A nanobody against a DUF1292 protein, mutant by mutant

The starting design is a 120-residue nanobody that lays its CDR3 loop along a strand of its target, a DUF1292 domain-containing protein from Bacillales.

Target sequence: MANDERIVPVPQERLREVFGNEIELVSEHGSLDKFEIKAEFQLGPYVYAALQSSAMKKEQEVELFRVILTDNGEPQLETIEDDDEWELAAEAYDDLLFANDEMP

Starting nanobody: EVQLVESGGGLVQPGGSLTLSCAASGFTSSIVRMAWYRQAPGKKRELVAGVNSDGDTEYMDSVKGRFTISRDNAKNSVYLQMNSLRAEDTAVYYCAARILISPNLALVYWGQGTLVTVSS

The predicted pose of the binder on its target:
Amino acid sequence: MANDERIVPVPQERLREVFGNEIELVSEHGSLDKFEIKAEFQLGPYVYAALQSSAMKKEQEVELFRVILTDNGEPQLETIEDDDEWELAAEAYDDLLFANDEMP
Amino acid sequence: EVQLVESGGGLVQPGGSLTLSCAASGFTSSIVRMAWYRQAPGKKRELVAGVNSDGDTEYMDSVKGRFTISRDNAKNSVYLQMNSLRAEDTAVYYCAARILISPNLALVYWGQGTLVTVSS
């Protein structure tokens, strides 16, 4: 709790602005899978999205990606390859879920 | 601005034809596949036809021989020629574009849809 505010997630709307409440992903030869956009947030230099399919909801799990905007405003997703980065983004997502109240 | 813009929908009699077009603009990423999906009221959205950037095509069984998908990679555009239309082809038709996130995972962009009504 002694950390500065730069580690606090800040809500974003990059995917939601283009896709609404859900996006769809597909593996190379698989079917379309719908993911609810549970949260989008900036944490430090990066923006992240927490995505949940119906299968993940049963286990209360999410998938996390970086969200990039191209020069033309196209949102793109990137995998998070660094385990430490992934853990920090996962903790930030949990903080958003747990802390419904903003300090006044 | 990133857009998928469909056109060419409308009202047509059974046995008639329509050509749907979709133009993708503002994408800097390579679109690895463009496809048409459709959704009738109360039904799930279903794949109608798809075409990869190398020209490989896929069709749902009920449209084979009646519909032809084609793609202009230079314009990032996809077309659906629909012949011998039937009442069951009535639906909103959506253009979809796939962008790779990783070698085995893609994000799907959707257009707003164009209505095709096949009715006497």

Numbering runs sequentially along each chain, without an antibody scheme. All structures and effects here come from comparing computed predictions, and none is measured.

The nanobody's N104, A106 and V108 form backbone hydrogen bonds with the target's E28, V26 and E24, like neighboring strands in a sheet. Its I101, L105, L107 and Y109 cover a hydrophobic patch that includes target residues F19, L25, F65 and L77. CDR1 reaches the target's N72, E74 and Q76, while the framework meets target E24 and L32.

The nanobody's L107 nestles among target residues F19, I23, L25 and L77. Does L107I show enhanced affinity over the starting design? No, predicted affinity is greatly diminished. The mutant has no reliable placement on the target. Isoleucine is just as greasy but branches closer to the backbone, which suggests that shape matters here.

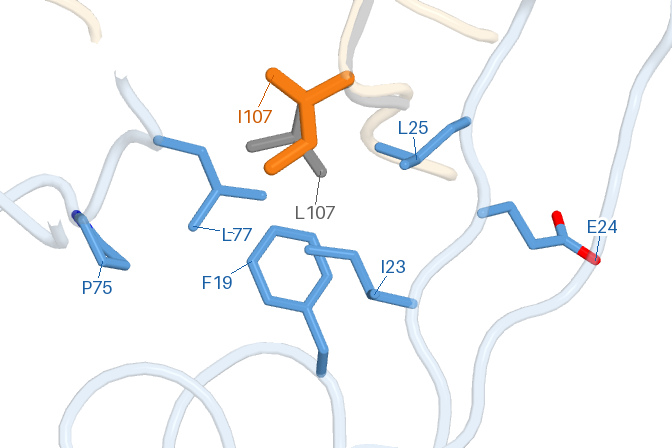
L107I near target F19, I23, L25 and L77, with the old side chain gray, the new one orange and target residues blue. Throughout, dashed lines are the polar contacts of just the one model drawn; some don't hold up in repeat predictions, and the text doesn't count them.

R98E+N104D+L105I changes an arginine resting on target V26, an asparagine bonded to target E28 and a leucine touching target L25 and F65. Does it improve, impair or maintain binding? It likely improves it, and becomes the running best. E98 still meets target V26, D104 loses the backbone bond, and I105 keeps only target L25. Elsewhere, I101 gains target L25 and V108 gains target V26, while a few contacts go, including R45's salt bridge to target E24. The contacts offer no clear cause, and no single substitution can take the credit.

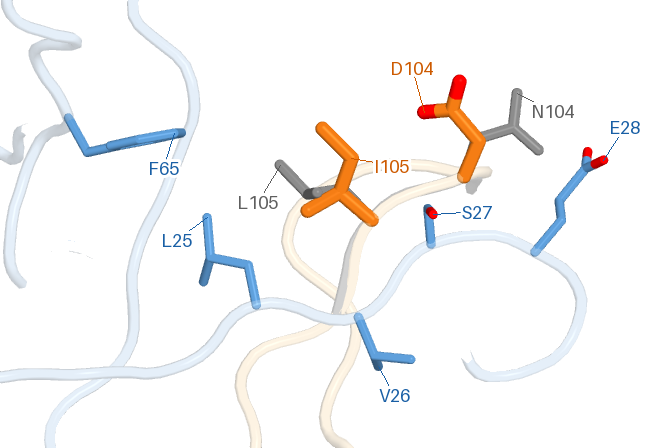
L105I and N104D beside target L25, V26, E28 and F65.

In CDR1, G26 hydrogen-bonds through its backbone to target N72. Does G26Q bind more tightly than the running best? No, modelled binding is essentially unchanged, and glycine stays. Glutamine makes the same bond, presumably because it needs no particular side chain.

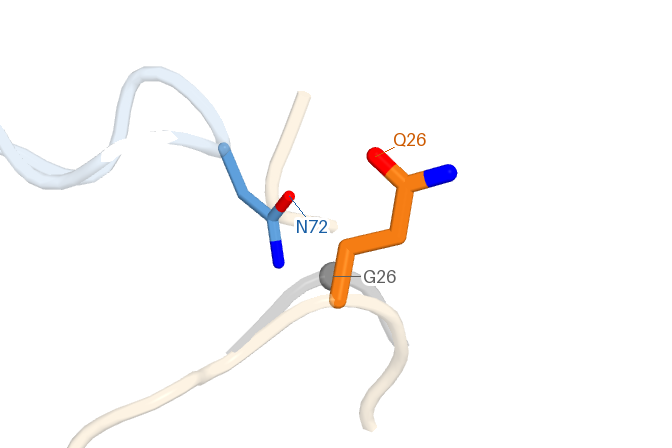
G26Q beside target N72.

D104Y+A106V+L107D alters an aspartate grazing the target strand, an alanine paired with target V26 and the leucine on target F19, I23 and L25. Is it better, worse or a tie? Far worse, by prediction. No convincing complex emerges. Putting a charge into the hydrophobic patch is a plausible cause, but the other substitutions could also contribute.

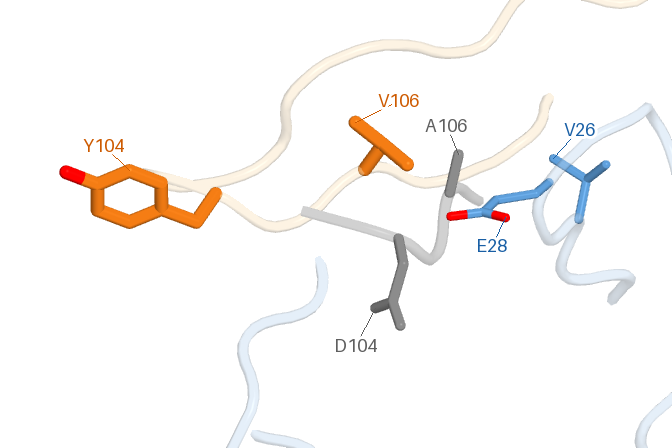
D104Y and A106V laid onto the earlier design's pose, with target V26 and E28.

The nanobody's I101 lies against target L25, F65, L77 and E78. Is binding worse or better with I101H? Much worse, the prediction says, and the nanobody's position becomes uncertain. A flat, polar histidine ring is probably a poor replacement for an aliphatic side chain on this mostly oily surface.

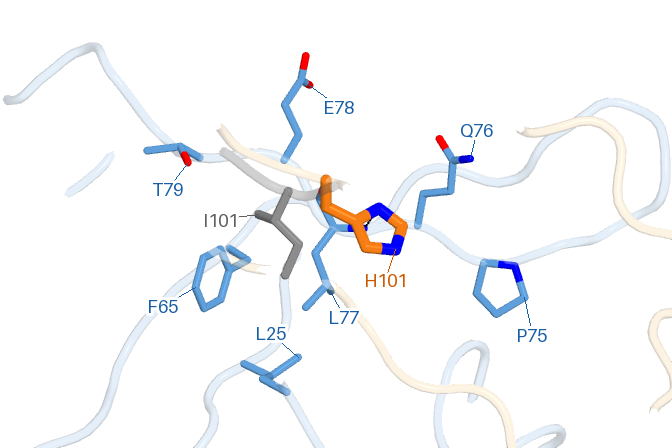
I101H among target L25, F65, L77 and E78.

T28N+S102D+V108P replaces a threonine bonded to target E74, a serine brushing target T79 and a valine that pairs with target E24 and touches target V26. Is affinity enhanced over the running best? No, it is predicted to fall sharply. The nanobody sits differently, with N28 and D102 making no lasting contact and P108 against target L25. Proline lacks the amide hydrogen used in strand pairing, which may explain the shift, though it is not tested alone.

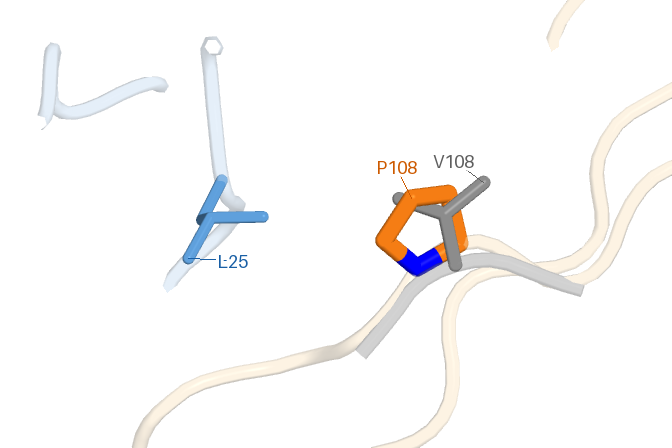
V108P near target L25, with the old binder laid onto the new pose.

The nanobody's A106 pairs backbone to backbone with target V26. Does A106V alone improve, impair or maintain binding? It likely impairs it severely, leaving no dependable bound arrangement. Valine usually suits strands, so the inference is that this spot lacks room for its extra methyl groups. This substitution could have been enough to sink D104Y+A106V+L107D.

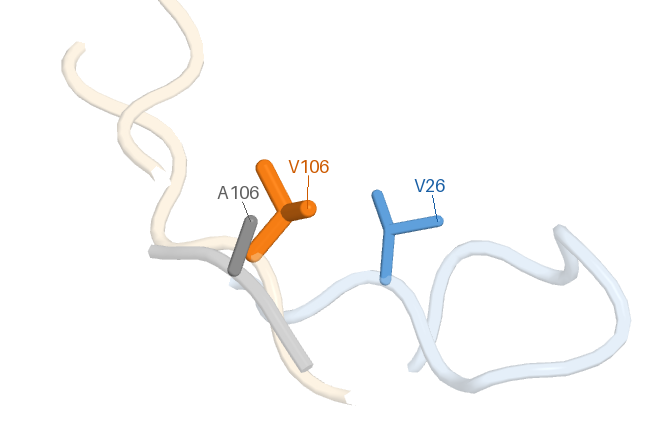
A106V opposite target V26.

The nanobody's V108 bonds to the backbone of target E24 and leans on target V26. Does V108Y bind more tightly than the running best? No, computed binding is far weaker. There is no trustworthy structure to inspect, but a tyrosine ring may be too bulky for the space beside the paired strands.

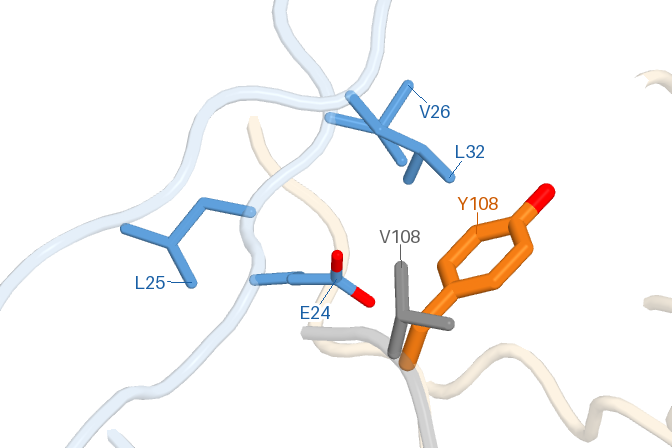
V108Y with target E24, L25, V26 and L32.

T28S+S29N+D104R changes the CDR1 residues hydrogen-bonded to target E74, plus the aspartate skimming target E28. Better, worse or a tie? The prediction is far worse. S28 keeps the backbone bond to target E74 and touches target T70, while N29 only grazes target Q76. R104 gains a backbone bond and a salt bridge with target E28. Lost CDR1 bonds may contribute, but the cause is not isolated, and an attractive new salt bridge evidently guarantees nothing.

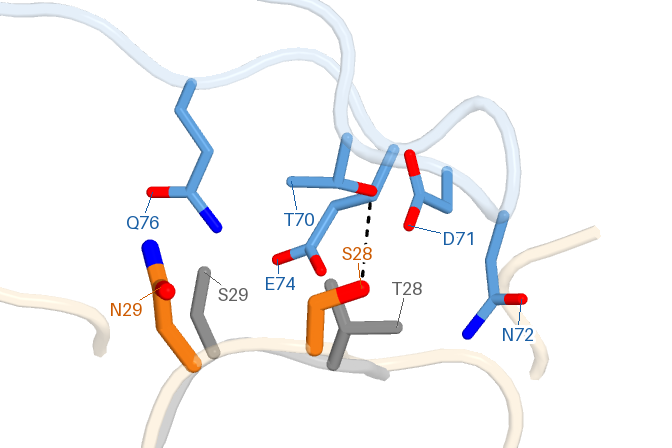
T28S and S29N near target T70, N72, E74 and Q76.

In the running best, I105 touches only target L25. Is binding worse or better with I105L, which restores the starting residue? It is predicted to be better, so the running best now carries just R98E+N104D. Leucine reaches target F65 as well as L25, probably because it branches farther from the backbone. The earlier gain therefore seems to have come despite L105I.

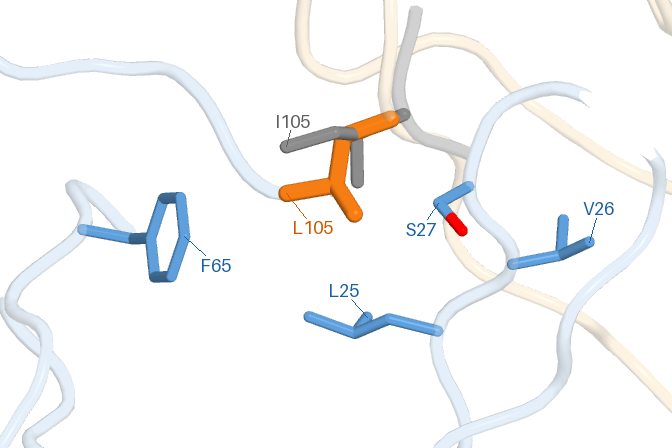
I105L with target L25, V26, S27 and F65.

The nanobody's L100 makes only glancing contact with target L77. Does L100P show enhanced affinity? Yes, predicted affinity is enhanced, and proline joins the running best. It touches target L77 just as lightly, so contacts do not explain the gain. Its ring restricts the backbone and may hold CDR3 in a suitable shape.

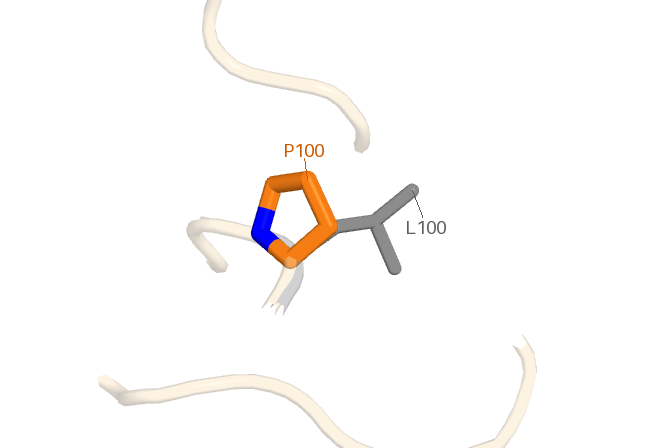
L100P, with no target residue close enough to draw.

That proline, on the fringe of target L77, is replaced in P100I. Does this improve, impair or maintain binding? It likely impairs it. I100 is equally peripheral, and neighboring I101 loses its contact with target L25. This fits the idea that proline helps by positioning the loop.

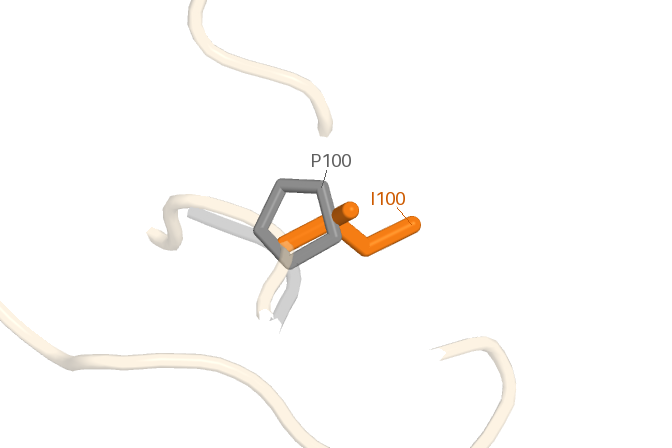
P100I, with no target residue within drawing range.

In CDR1, R33 just brushes target G30. Does R33W bind more tightly than the running best? No, binding is expected to be weaker. Tryptophan finds no consistent partner despite its size. Losing a positive charge near an acidic target might matter, but so faint a contact explains little.

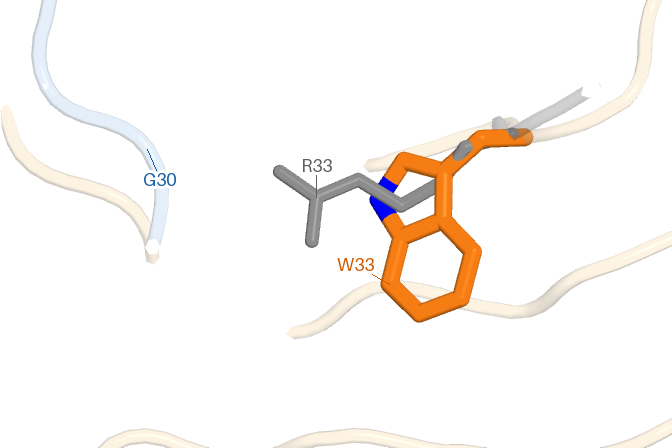
R33W near target G30.

In CDR2, E58 hydrogen-bonds to target H29. Is E58N better, worse or a tie? Worse, as modelled. Asparagine loses that bond, and the framework's R45 and L47 come away from target L32 and G30. D104 gains a backbone bond to target E28 and V108 settles against target E24, apparently without making up for the loosened framework side.

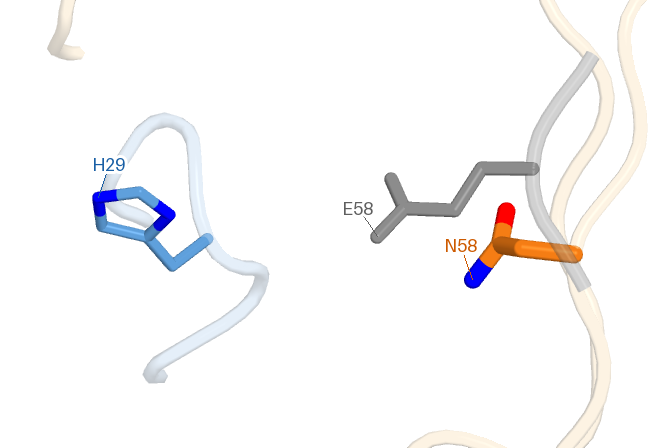
E58N near target H29.

The nanobody's A106 still pairs with the backbone of target V26. Is binding worse or better with A106G? Neither, as predicted binding is about the same, and alanine stays. Glycine keeps the pairing, while Y37 gains a hydrogen bond to the backbone of target G30 and E58 rests against target H29. Set beside A106V, this suggests that smallness is what the position needs.

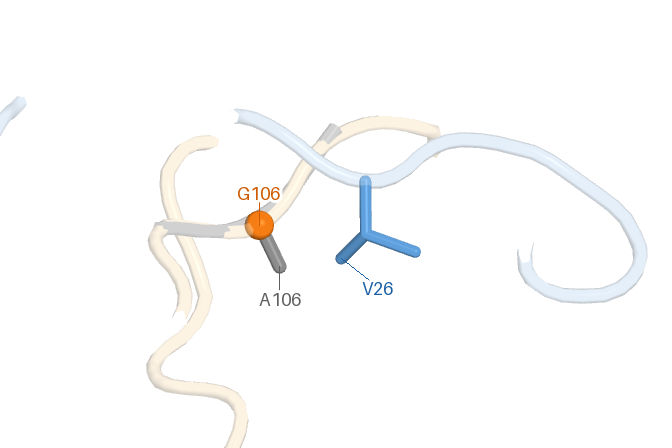
A106G opposite target V26.

T28V+S29M+E58D replaces residues that now hydrogen-bond to target T70, Q76 and H29, respectively. Is affinity enhanced? No, computed affinity is comparable, and the running best stands. None of the new residues holds a stable contact, so the tie is hard to explain from the interface. These polar bonds seem dispensable in this combination, which cautions against blaming the E58N result, or the earlier CDR1 results, on lost bonds alone.

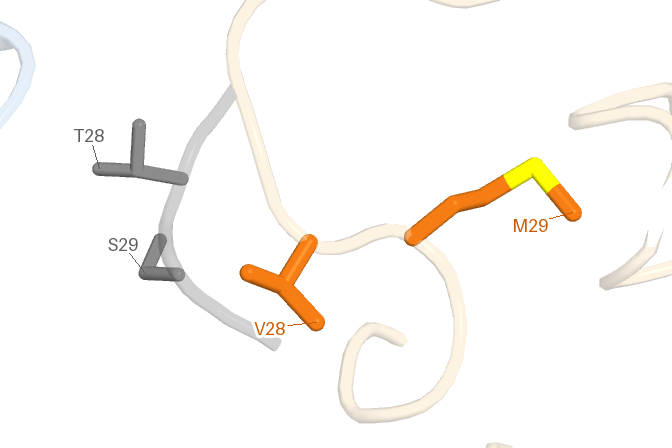
T28V and S29M, with the old binder laid onto the new pose and no target residue near enough to draw.

The nanobody's Y109 rests on target F19 and hydrogen-bonds to the backbone of target P75. Does Y109F improve, impair or maintain binding? It likely impairs it. The ring touches target F19 and P75, and T28 gains a bond to target E74, but the bond to target P75 is gone. Since phenylalanine differs only in lacking the hydroxyl, that bond is the probable reason.

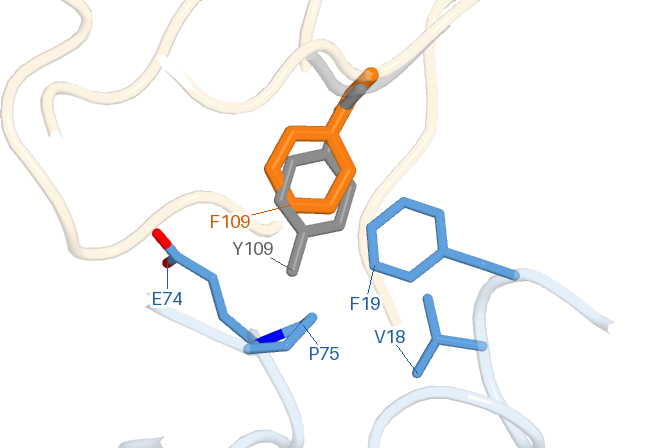
Y109F among target V18, F19, E74 and P75.

V108E puts a charge in place of the valine that pairs with target E24 and lies on target V26. Does it bind more tightly than the running best? No, predicted binding is much weaker. Glutamate keeps the backbone bond and touches target E24, V26 and L32, while R45 and L47 lose their hold on target L32 and G30. Its carboxylate is probably uncomfortable between hydrophobic side chains and another acid.

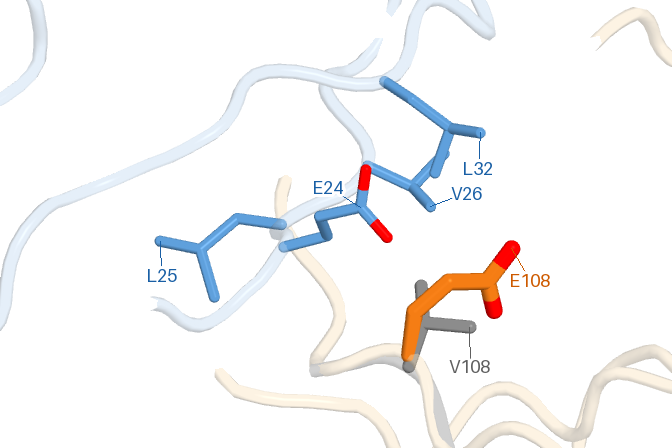
V108E with target E24, L25, V26 and L32.

F27K+L105W+A106I changes a phenylalanine against target E74, the leucine on target L25 and F65, and the alanine paired with target V26. Better, worse or a tie? Far worse in the prediction, with no credible placement on the target. Given A106V, crowding by I106 is a reasonable suspect, although the lysine and the large tryptophan may share the blame.

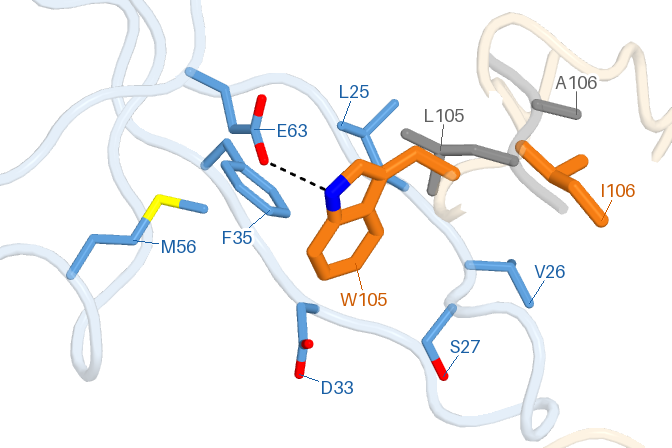
L105W and A106I near target L25, V26, S27, F35 and M56.

The best design overall carries R98E+L100P+N104D. It is predicted to bind far better than the start, and its modelled interface is a confident one.

Final nanobody: EVQLVESGGGLVQPGGSLTLSCAASGFTSSIVRMAWYRQAPGKKRELVAGVNSDGDTEYMDSVKGRFTISRDNAKNSVYLQMNSLRAEDTAVYYCAAEIPISPDLALVYWGQGTLVTVSS

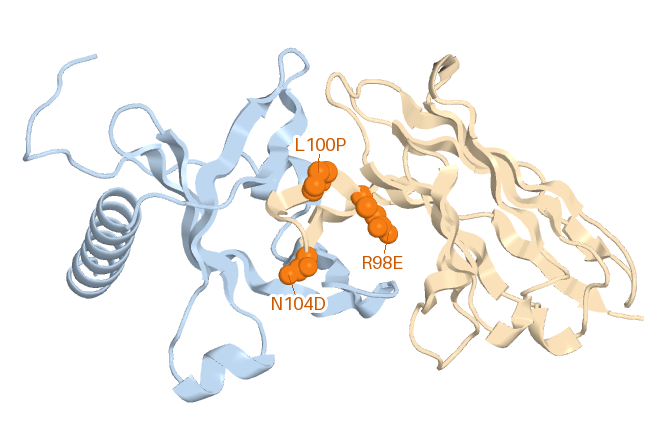
The whole final complex, with the target pale blue, the binder pale orange and side chains that differ from the start as orange spheres.

For this target, the predictions favor a CDR3 that pairs with the strand at target E24 and V26 and covers the adjacent hydrophobic patch. Along the pairing, the binder does best with alanine or glycine at 106 and a compact, uncharged valine at 108. On the patch, the preferred side chains are isoleucine at 101, leucine at 105 and 107, and tyrosine at 109, whose hydroxyl reaches the backbone of target P75.

Around that core, the predictions favor proline at binder position 100 and keeping R33 and E58. E98 and D104 are supported only as a pair, and D104 sits near the like charge of target E28, so it need not be ideal. Binder positions 26, 28 and 29 accept some changes without benefit, although other combinations involving 28 and 29 fare badly.

The predictions argue against larger, branched residues at binder position 106, tyrosine, glutamate and probably proline at 108, and histidine at 101. Even exchanging leucine for isoleucine lowers predicted binding at 105, and drastically so at 107, so this surface appears to select side chains by shape as well as by hydrophobicity.